User: The target is the GIY-YIG domain of UvrABC system protein C from Pseudomonas paraeruginosa: NRPGVYRMFDADAKLLYVGKAKSLKKRLASYFRKSGLAPKTAALVVRIAQVETTITANETEALLLEQTLIKEWRPPYNI

The starting design is an 80-residue minibinder: QSPRERAYEMTSNPEYTLRIVFSKAMQDFLRDWLIVELKVKAAGGAERAALKKKLAEIADAGEEPFKAFIKNRNEAIDRL

Where does it sit?

Model: Its short strand pairs with the target strand running from Ala49 to Ile55. Its first helix lies against target Glu61, Thr68 and Glu72, its second covers target Ala42, Val45 and Val46, and its third reaches target Lys25 and Phe32. All structures and binding effects here are computed, not measured.

User: Which better describes the variant with Leu18Arg and Phe22Leu: a stronger binder than the start, or a weaker one?

Model: A far stronger one, by prediction, and it becomes the working design. Binder Arg18 keeps the backbone hydrogen bond to target Thr53. Binder Leu22, in the loop after the strand, retains target Phe32, Ile48 and Ala49 but leaves Val51. Elsewhere, binder Met10 gains target Glu61, and binder Ile77 gains target Arg2 and Thr53. The smaller leucine may let the binder settle better, though neither substitution is isolated.

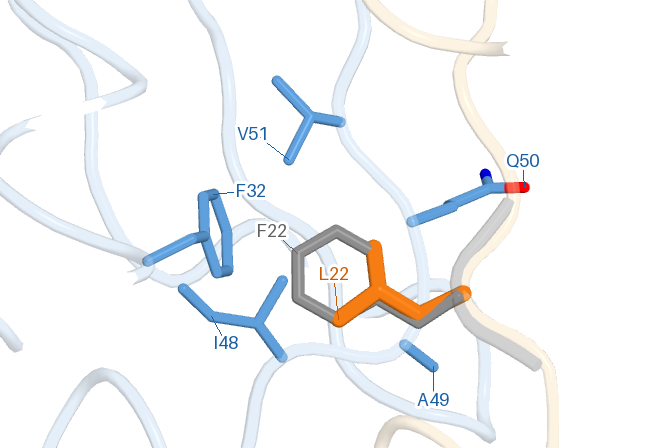
Phe22Leu beside target Phe32, Ile48, Ala49 and Val51, with the old side chain gray, the new one orange and target residues blue. The close-ups each come from a single predicted structure, whose polar contacts are dashed; some don't hold up in repeat predictions, and the text doesn't count them.

User: What are Glu37Asn and Ala59Phe likely to do to binding?

Model: They are predicted to diminish it greatly, so the working design stays. In the binder's second helix, Glu37 rests against target Ser35, which Asn37 only grazes. Phe59, in its third helix, finds no steady partner. Binder Leu22 and Phe29 lose target Phe32 and Lys34 respectively, suggesting a wider disturbance of the fit.

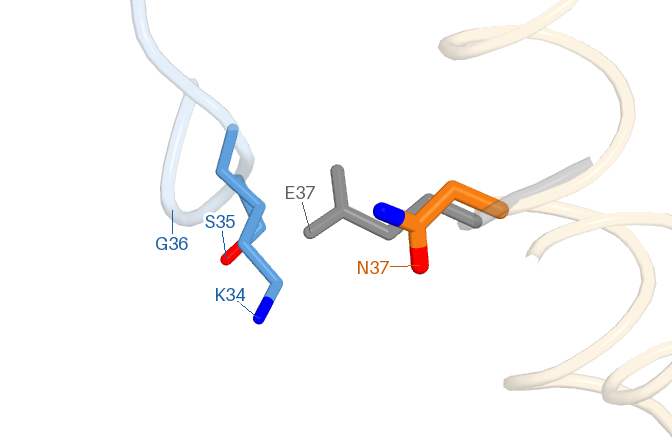
Glu37Asn near target Lys34, Ser35 and Gly36.

User: Pick the word for the Arg73Ala variant's predicted binding: stronger or weaker?

Model: Slightly stronger, and it is carried forward. Arg73, in the binder's third helix, lies against target Lys25 and Leu28; alanine only brushes Leu28, while binder Ile70 gains target Ala29. Removing a long, positive side chain beside a lysine may ease the helix's approach.

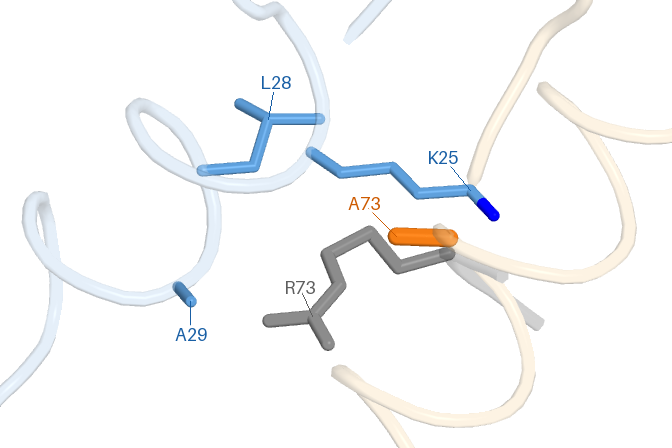
Arg73Ala with target Lys25, Leu28 and Ala29.

User: Is the Leu34Gly variant a stronger binder than the working design, or a weaker one?

Model: Neither; it is predicted to bind about equally and is set aside. Leu34, in the binder's second helix, sits against hydrophobic target Leu37, Ala42 and Val45. Glycine gives up most of that, but binder Trp33 gains target Phe32, which may compensate.

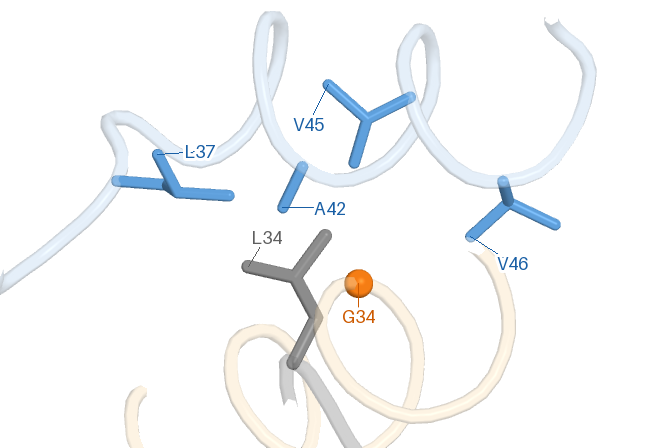
Leu34Gly facing target Leu37, Ala42, Val45 and Val46.

User: What are Arg18Ala, Ala59Phe and Phe66Arg likely to do?

Model: They are expected to diminish binding, so they are not kept. Binder Ala18 preserves the strand pairing, and Phe59 reaches target Phe32, Arg33 and Lys34. However, Phe66 in the binder's third helix rests on target Phe32, which arginine scarcely reaches. Losing that aromatic pairing is a plausible cause, though not an isolated one.

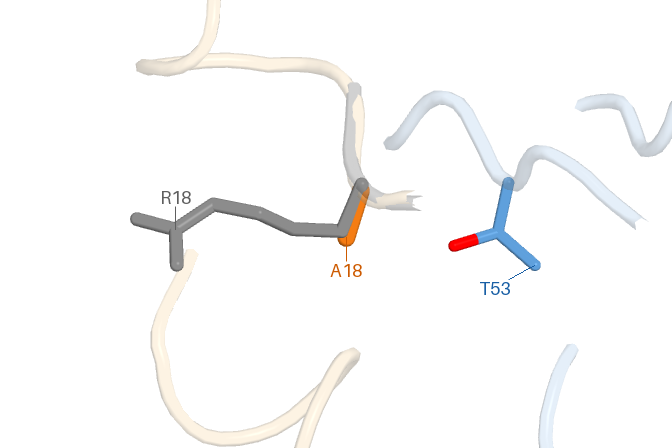
Arg18Ala opposite target Thr53.

User: Stronger or weaker with Leu34Gly, Lys41Ala and Ala59Phe?

Model: Neither; predicted binding is about equal, and the working design stands. Binder Gly34 loosens its hold on the hydrophobic patch, while Phe59 meets target Arg33. Binder Lys41 has no steady partner, and alanine there only skims target Pro39. Gains and losses may cancel.

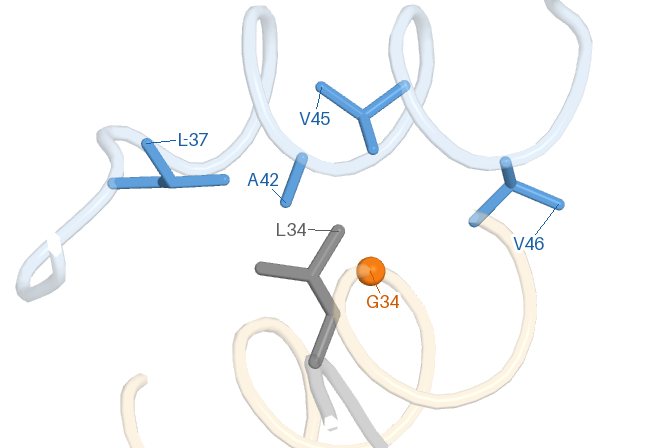
Leu34Gly with target Leu37, Ala42, Val45 and Val46.

User: Does Glu37Asn alone make a stronger binder or a weaker one?

Model: Neither; it is modelled as equivalent and is not adopted. In the working design, binder Glu37 has no steady target contact, and asparagine merely grazes target Ala38, so little is lost or gained.

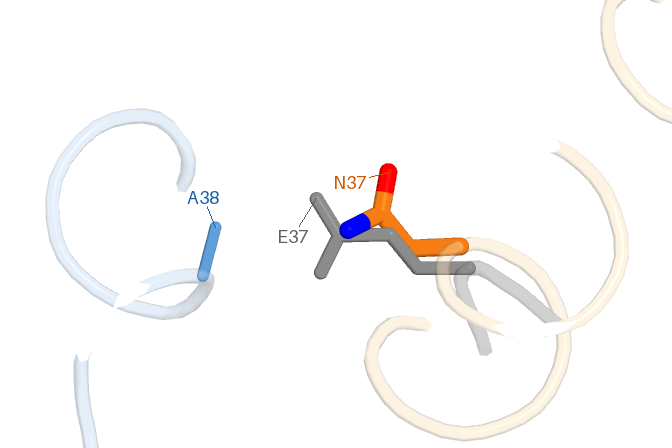
Glu37Asn near target Ala38.

User: What is combining Leu34Gly and Glu37Asn likely to do?

Model: It is predicted to diminish binding, so the pair is set aside. Binder Asn37 now meets target Gly36 and hydrogen-bonds to the backbone of target Leu37. Yet glycine sheds the leucine's packing, and binder Leu22 loses target Phe32. Each substitution is neutral alone, and the contacts do not clearly explain their joint cost.

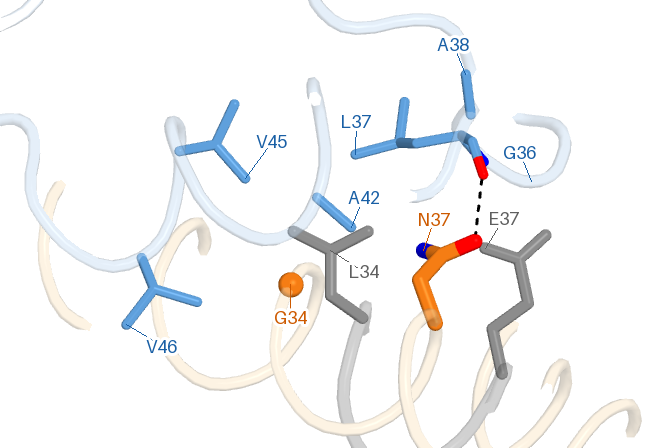
Leu34Gly and Glu37Asn with target Gly36, Leu37, Ala42 and Val45.

User: Pick the word for Asn74Phe: stronger or weaker?

Model: Slightly weaker in the prediction, and it is dropped. On the binder's third helix, the ring keeps asparagine's contact with target Lys25 and adds Ala29. But binder Leu22, Trp33 and Leu34 lose contacts, so the extra bulk may shift the fit elsewhere.

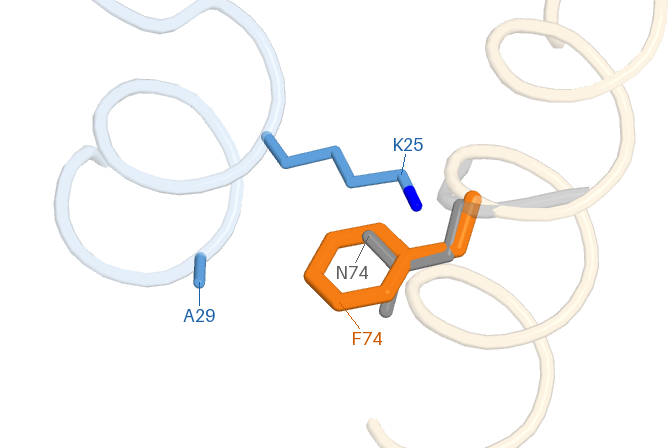
Asn74Phe beside target Lys25 and Ala29.

User: Which describes the variant with Glu37Asn, Ala59Phe and Phe66Arg: a stronger binder or a weaker one?

Model: A weaker one, as computed, leaving the working design unchanged. Binder Asn37 finds no steady partner, and Phe59 lies along target Arg33 and Lys34. Binder Arg66 again nearly loses target Phe32, which supports the inference that the ring at this position matters.

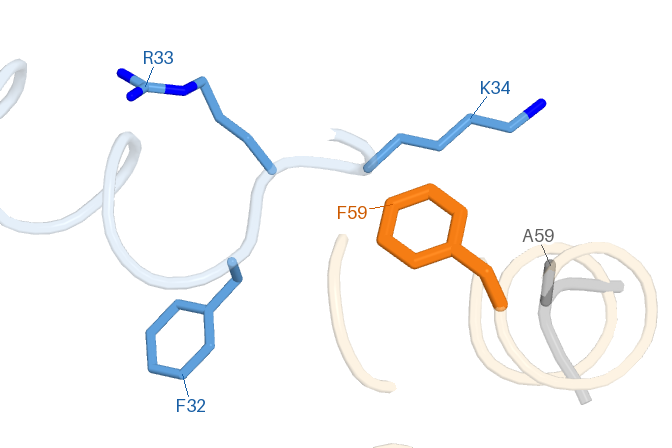
Ala59Phe with target Phe32, Arg33 and Lys34.

User: What are Phe29Glu, Lys41Ile and Ala59Gln likely to do to binding?

Model: They are expected to diminish it greatly; none is kept. Position 29, in the binder's second helix, trades packing against target Lys34 for a salt bridge. Binder Gln59 hydrogen-bonds to that lysine's backbone, and Ile41 makes no steady contact. Meanwhile, binder Arg19 loses its salt bridge to target Glu52. Polar contacts compete with water and may not repay the loss of a ring, but the substitutions cannot be separated.

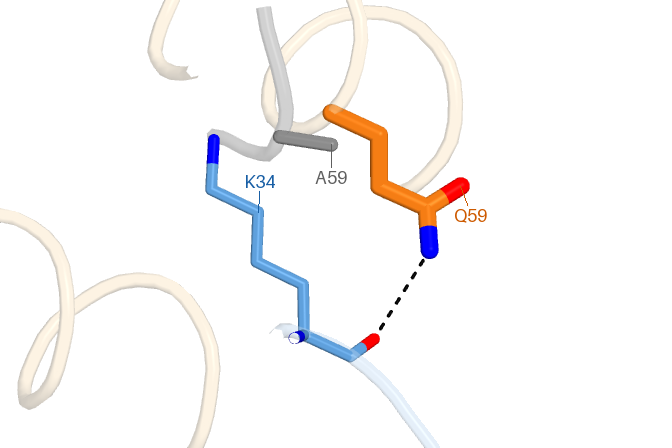
Ala59Gln beside target Lys34.

User: Stronger or weaker for Leu34Val?

Model: Neither; expected binding is about equal, so the working design keeps leucine. Valine retains target Ala42 and exchanges target Leu37 and Val45 for Val46. This patch seems to tolerate a smaller side chain.

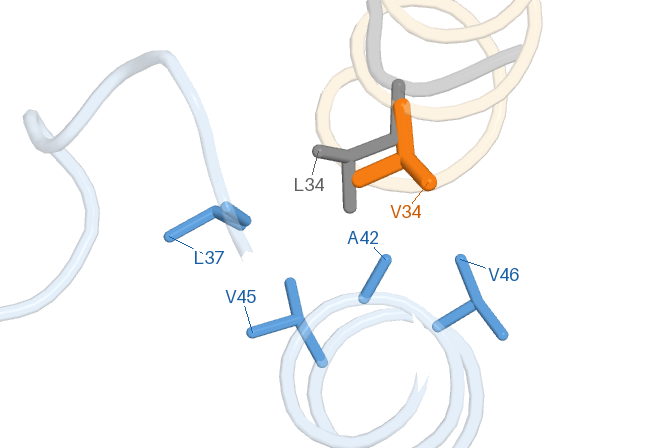
Leu34Val facing target Leu37, Ala42, Val45 and Val46.

User: Do Arg18Ala and Leu34Gly give a stronger binder or a weaker one?

Model: Neither; the variant is predicted to be equivalent and is not adopted. Binder Gly34 again only skims the hydrophobic patch. Binder Ala18 keeps its hydrogen bond to target Thr53, a link made by the backbone rather than the side chain.

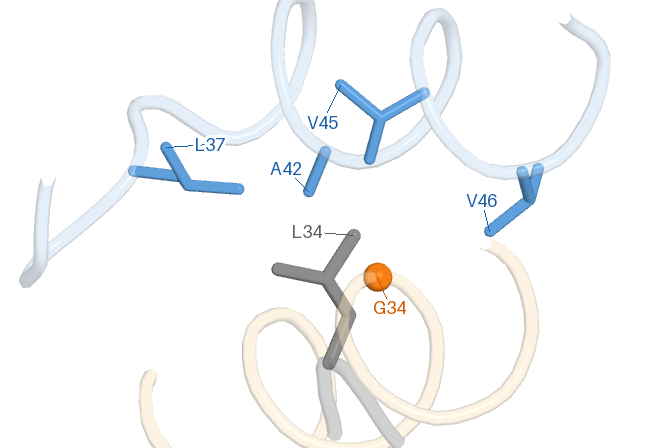
Leu34Gly near target Leu37, Ala42, Val45 and Val46.

User: What is the likely effect of Arg18His and Ile77Asp?

Model: They are predicted to diminish binding sharply, so both are dropped. Binder His18 maintains the strand pairing. Ile77, in the binder's third helix, nestles against target Leu24 and Lys25; aspartate gives up Leu24, while forming a salt bridge with Lys25 and a hydrogen bond to the backbone of target Asn1. Placing a charge at a hydrophobic contact is the likelier problem, though histidine may contribute.

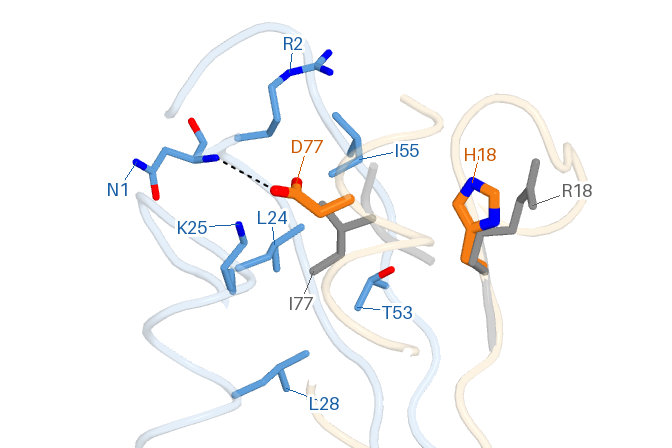
Ile77Asp and Arg18His with target Asn1, Leu24, Lys25 and Thr53.

User: Pick the word for Glu37Ala: stronger or weaker?

Model: Neither; computed binding is about equal, and the working design stays. Neither side chain holds a steady target contact, so this binder charge appears dispensable.

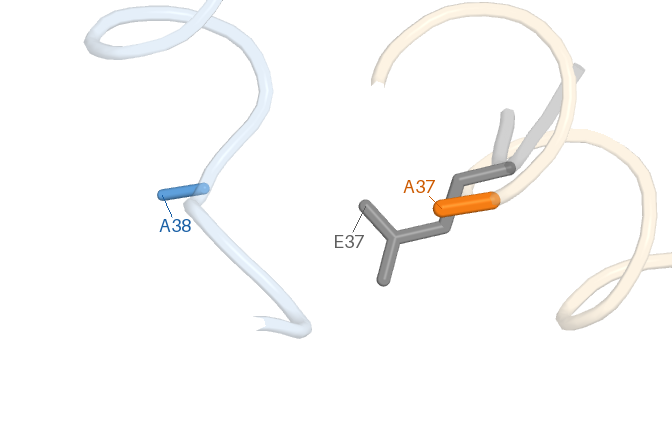
Glu37Ala near target Ala38.

User: Which describes Leu34Gly, Glu37Asn and Ala59Phe together: a stronger binder or a weaker one?

Model: A slightly stronger one, by prediction, and it becomes the working design. Binder Gly34 only brushes the hydrophobic patch, but Asn37 hydrogen-bonds to the backbone of target Leu37, and binder Leu38 gains target Pro39 and Ala42. Binder Phe59 covers target Phe32, Arg33 and Lys34, where alanine only grazes Lys34.

Glycine may make room for the target loop to settle against the asparagine and the ring. No variant with just two of these substitutions improves, although some of those variants also differ at other positions.

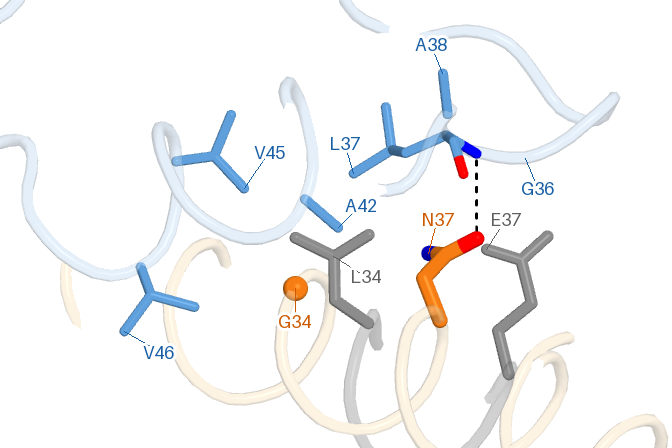
Leu34Gly and Glu37Asn beside target Gly36, Leu37, Ala42 and Val45.

User: What are Leu22Phe, Gly34Tyr and Leu80Ile likely to do?

Model: They are expected to diminish binding, so they are not carried forward. Binder Phe22 adds target Phe32 and Val51, and binder Tyr34 fills the patch at target Leu37, Ala42 and Val45. The binder's terminal Ile80 keeps target Ile55 and adds a backbone hydrogen bond to target Arg2. However, binder Asn37 loses its hydrogen bond to the target loop. The larger rings may displace their neighbours, but no single substitution can be blamed.

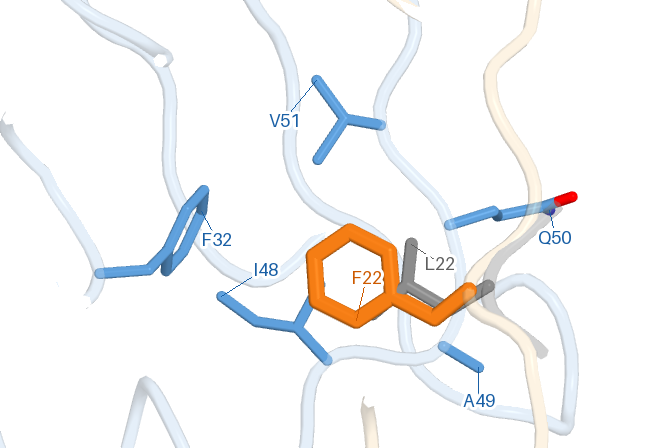
Leu22Phe with target Phe32, Ile48, Ala49 and Val51.

User: Stronger or weaker for Arg18Ala alone?

Model: Neither; predicted binding is about equal, and arginine stays. The backbone bond to target Thr53 persists, although binder Arg6 and Arg19 lose their salt bridges. The side chain of binder Arg18 seems to add little, hinting that Phe22Leu matters more in the first variant.

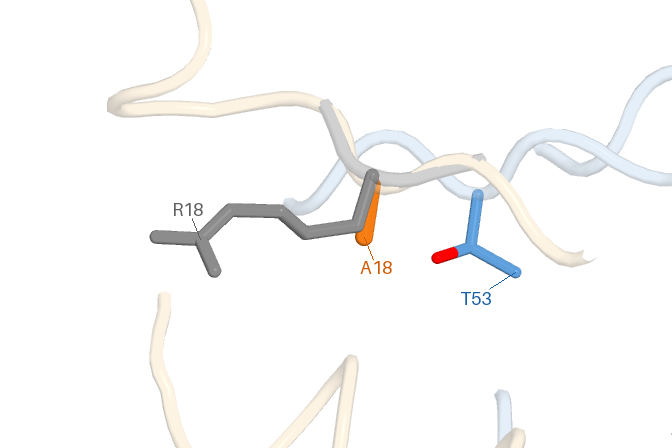
Arg18Ala beside target Thr53.

User: Which design is best overall?

Model: The one carrying Leu18Arg, Phe22Leu, Leu34Gly, Glu37Asn, Ala59Phe and Arg73Ala. It is predicted to bind far better than the start, with a confidently modelled interface.

Its sequence is: QSPRERAYEMTSNPEYTRRIVLSKAMQDFLRDWGIVNLKVKAAGGAERAALKKKLAEIFDAGEEPFKAFIKNANEAIDRL

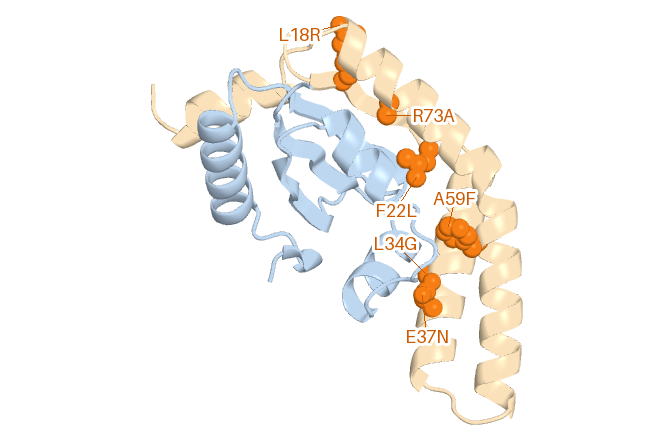
The final complex, with the target pale blue, the binder pale orange and side chains that differ from the start as orange spheres.

User: What does this target want from a binder?

Model: The predictions favor a design whose residues 16 to 22 pair with the target strand through the backbone, with either arginine or alanine at 18. Binder Arg4, Arg6 and Arg19 meet target Glu72, Glu61 and Glu52 respectively, though no substitution tests them.

Around target Phe32, the predictions favor aromatic binder residues, notably Phe66 and Phe29, with Trp33 alongside. They also favor leucine at binder position 22 and a hydrophobic side chain at 77, against target Leu24. These preferences are inferred from combined substitutions. Single substitutions slightly favor alanine over arginine at 73, and asparagine over phenylalanine at 74. Along the target loop, binder Gly34, Asn37 and Phe59 help modestly as a set.

The predictions argue against trading hydrophobic packing for charge at binder positions 29, 66 or 77, even when a salt bridge forms, and against adding bulk that gains local contact while loosening the rest of the interface.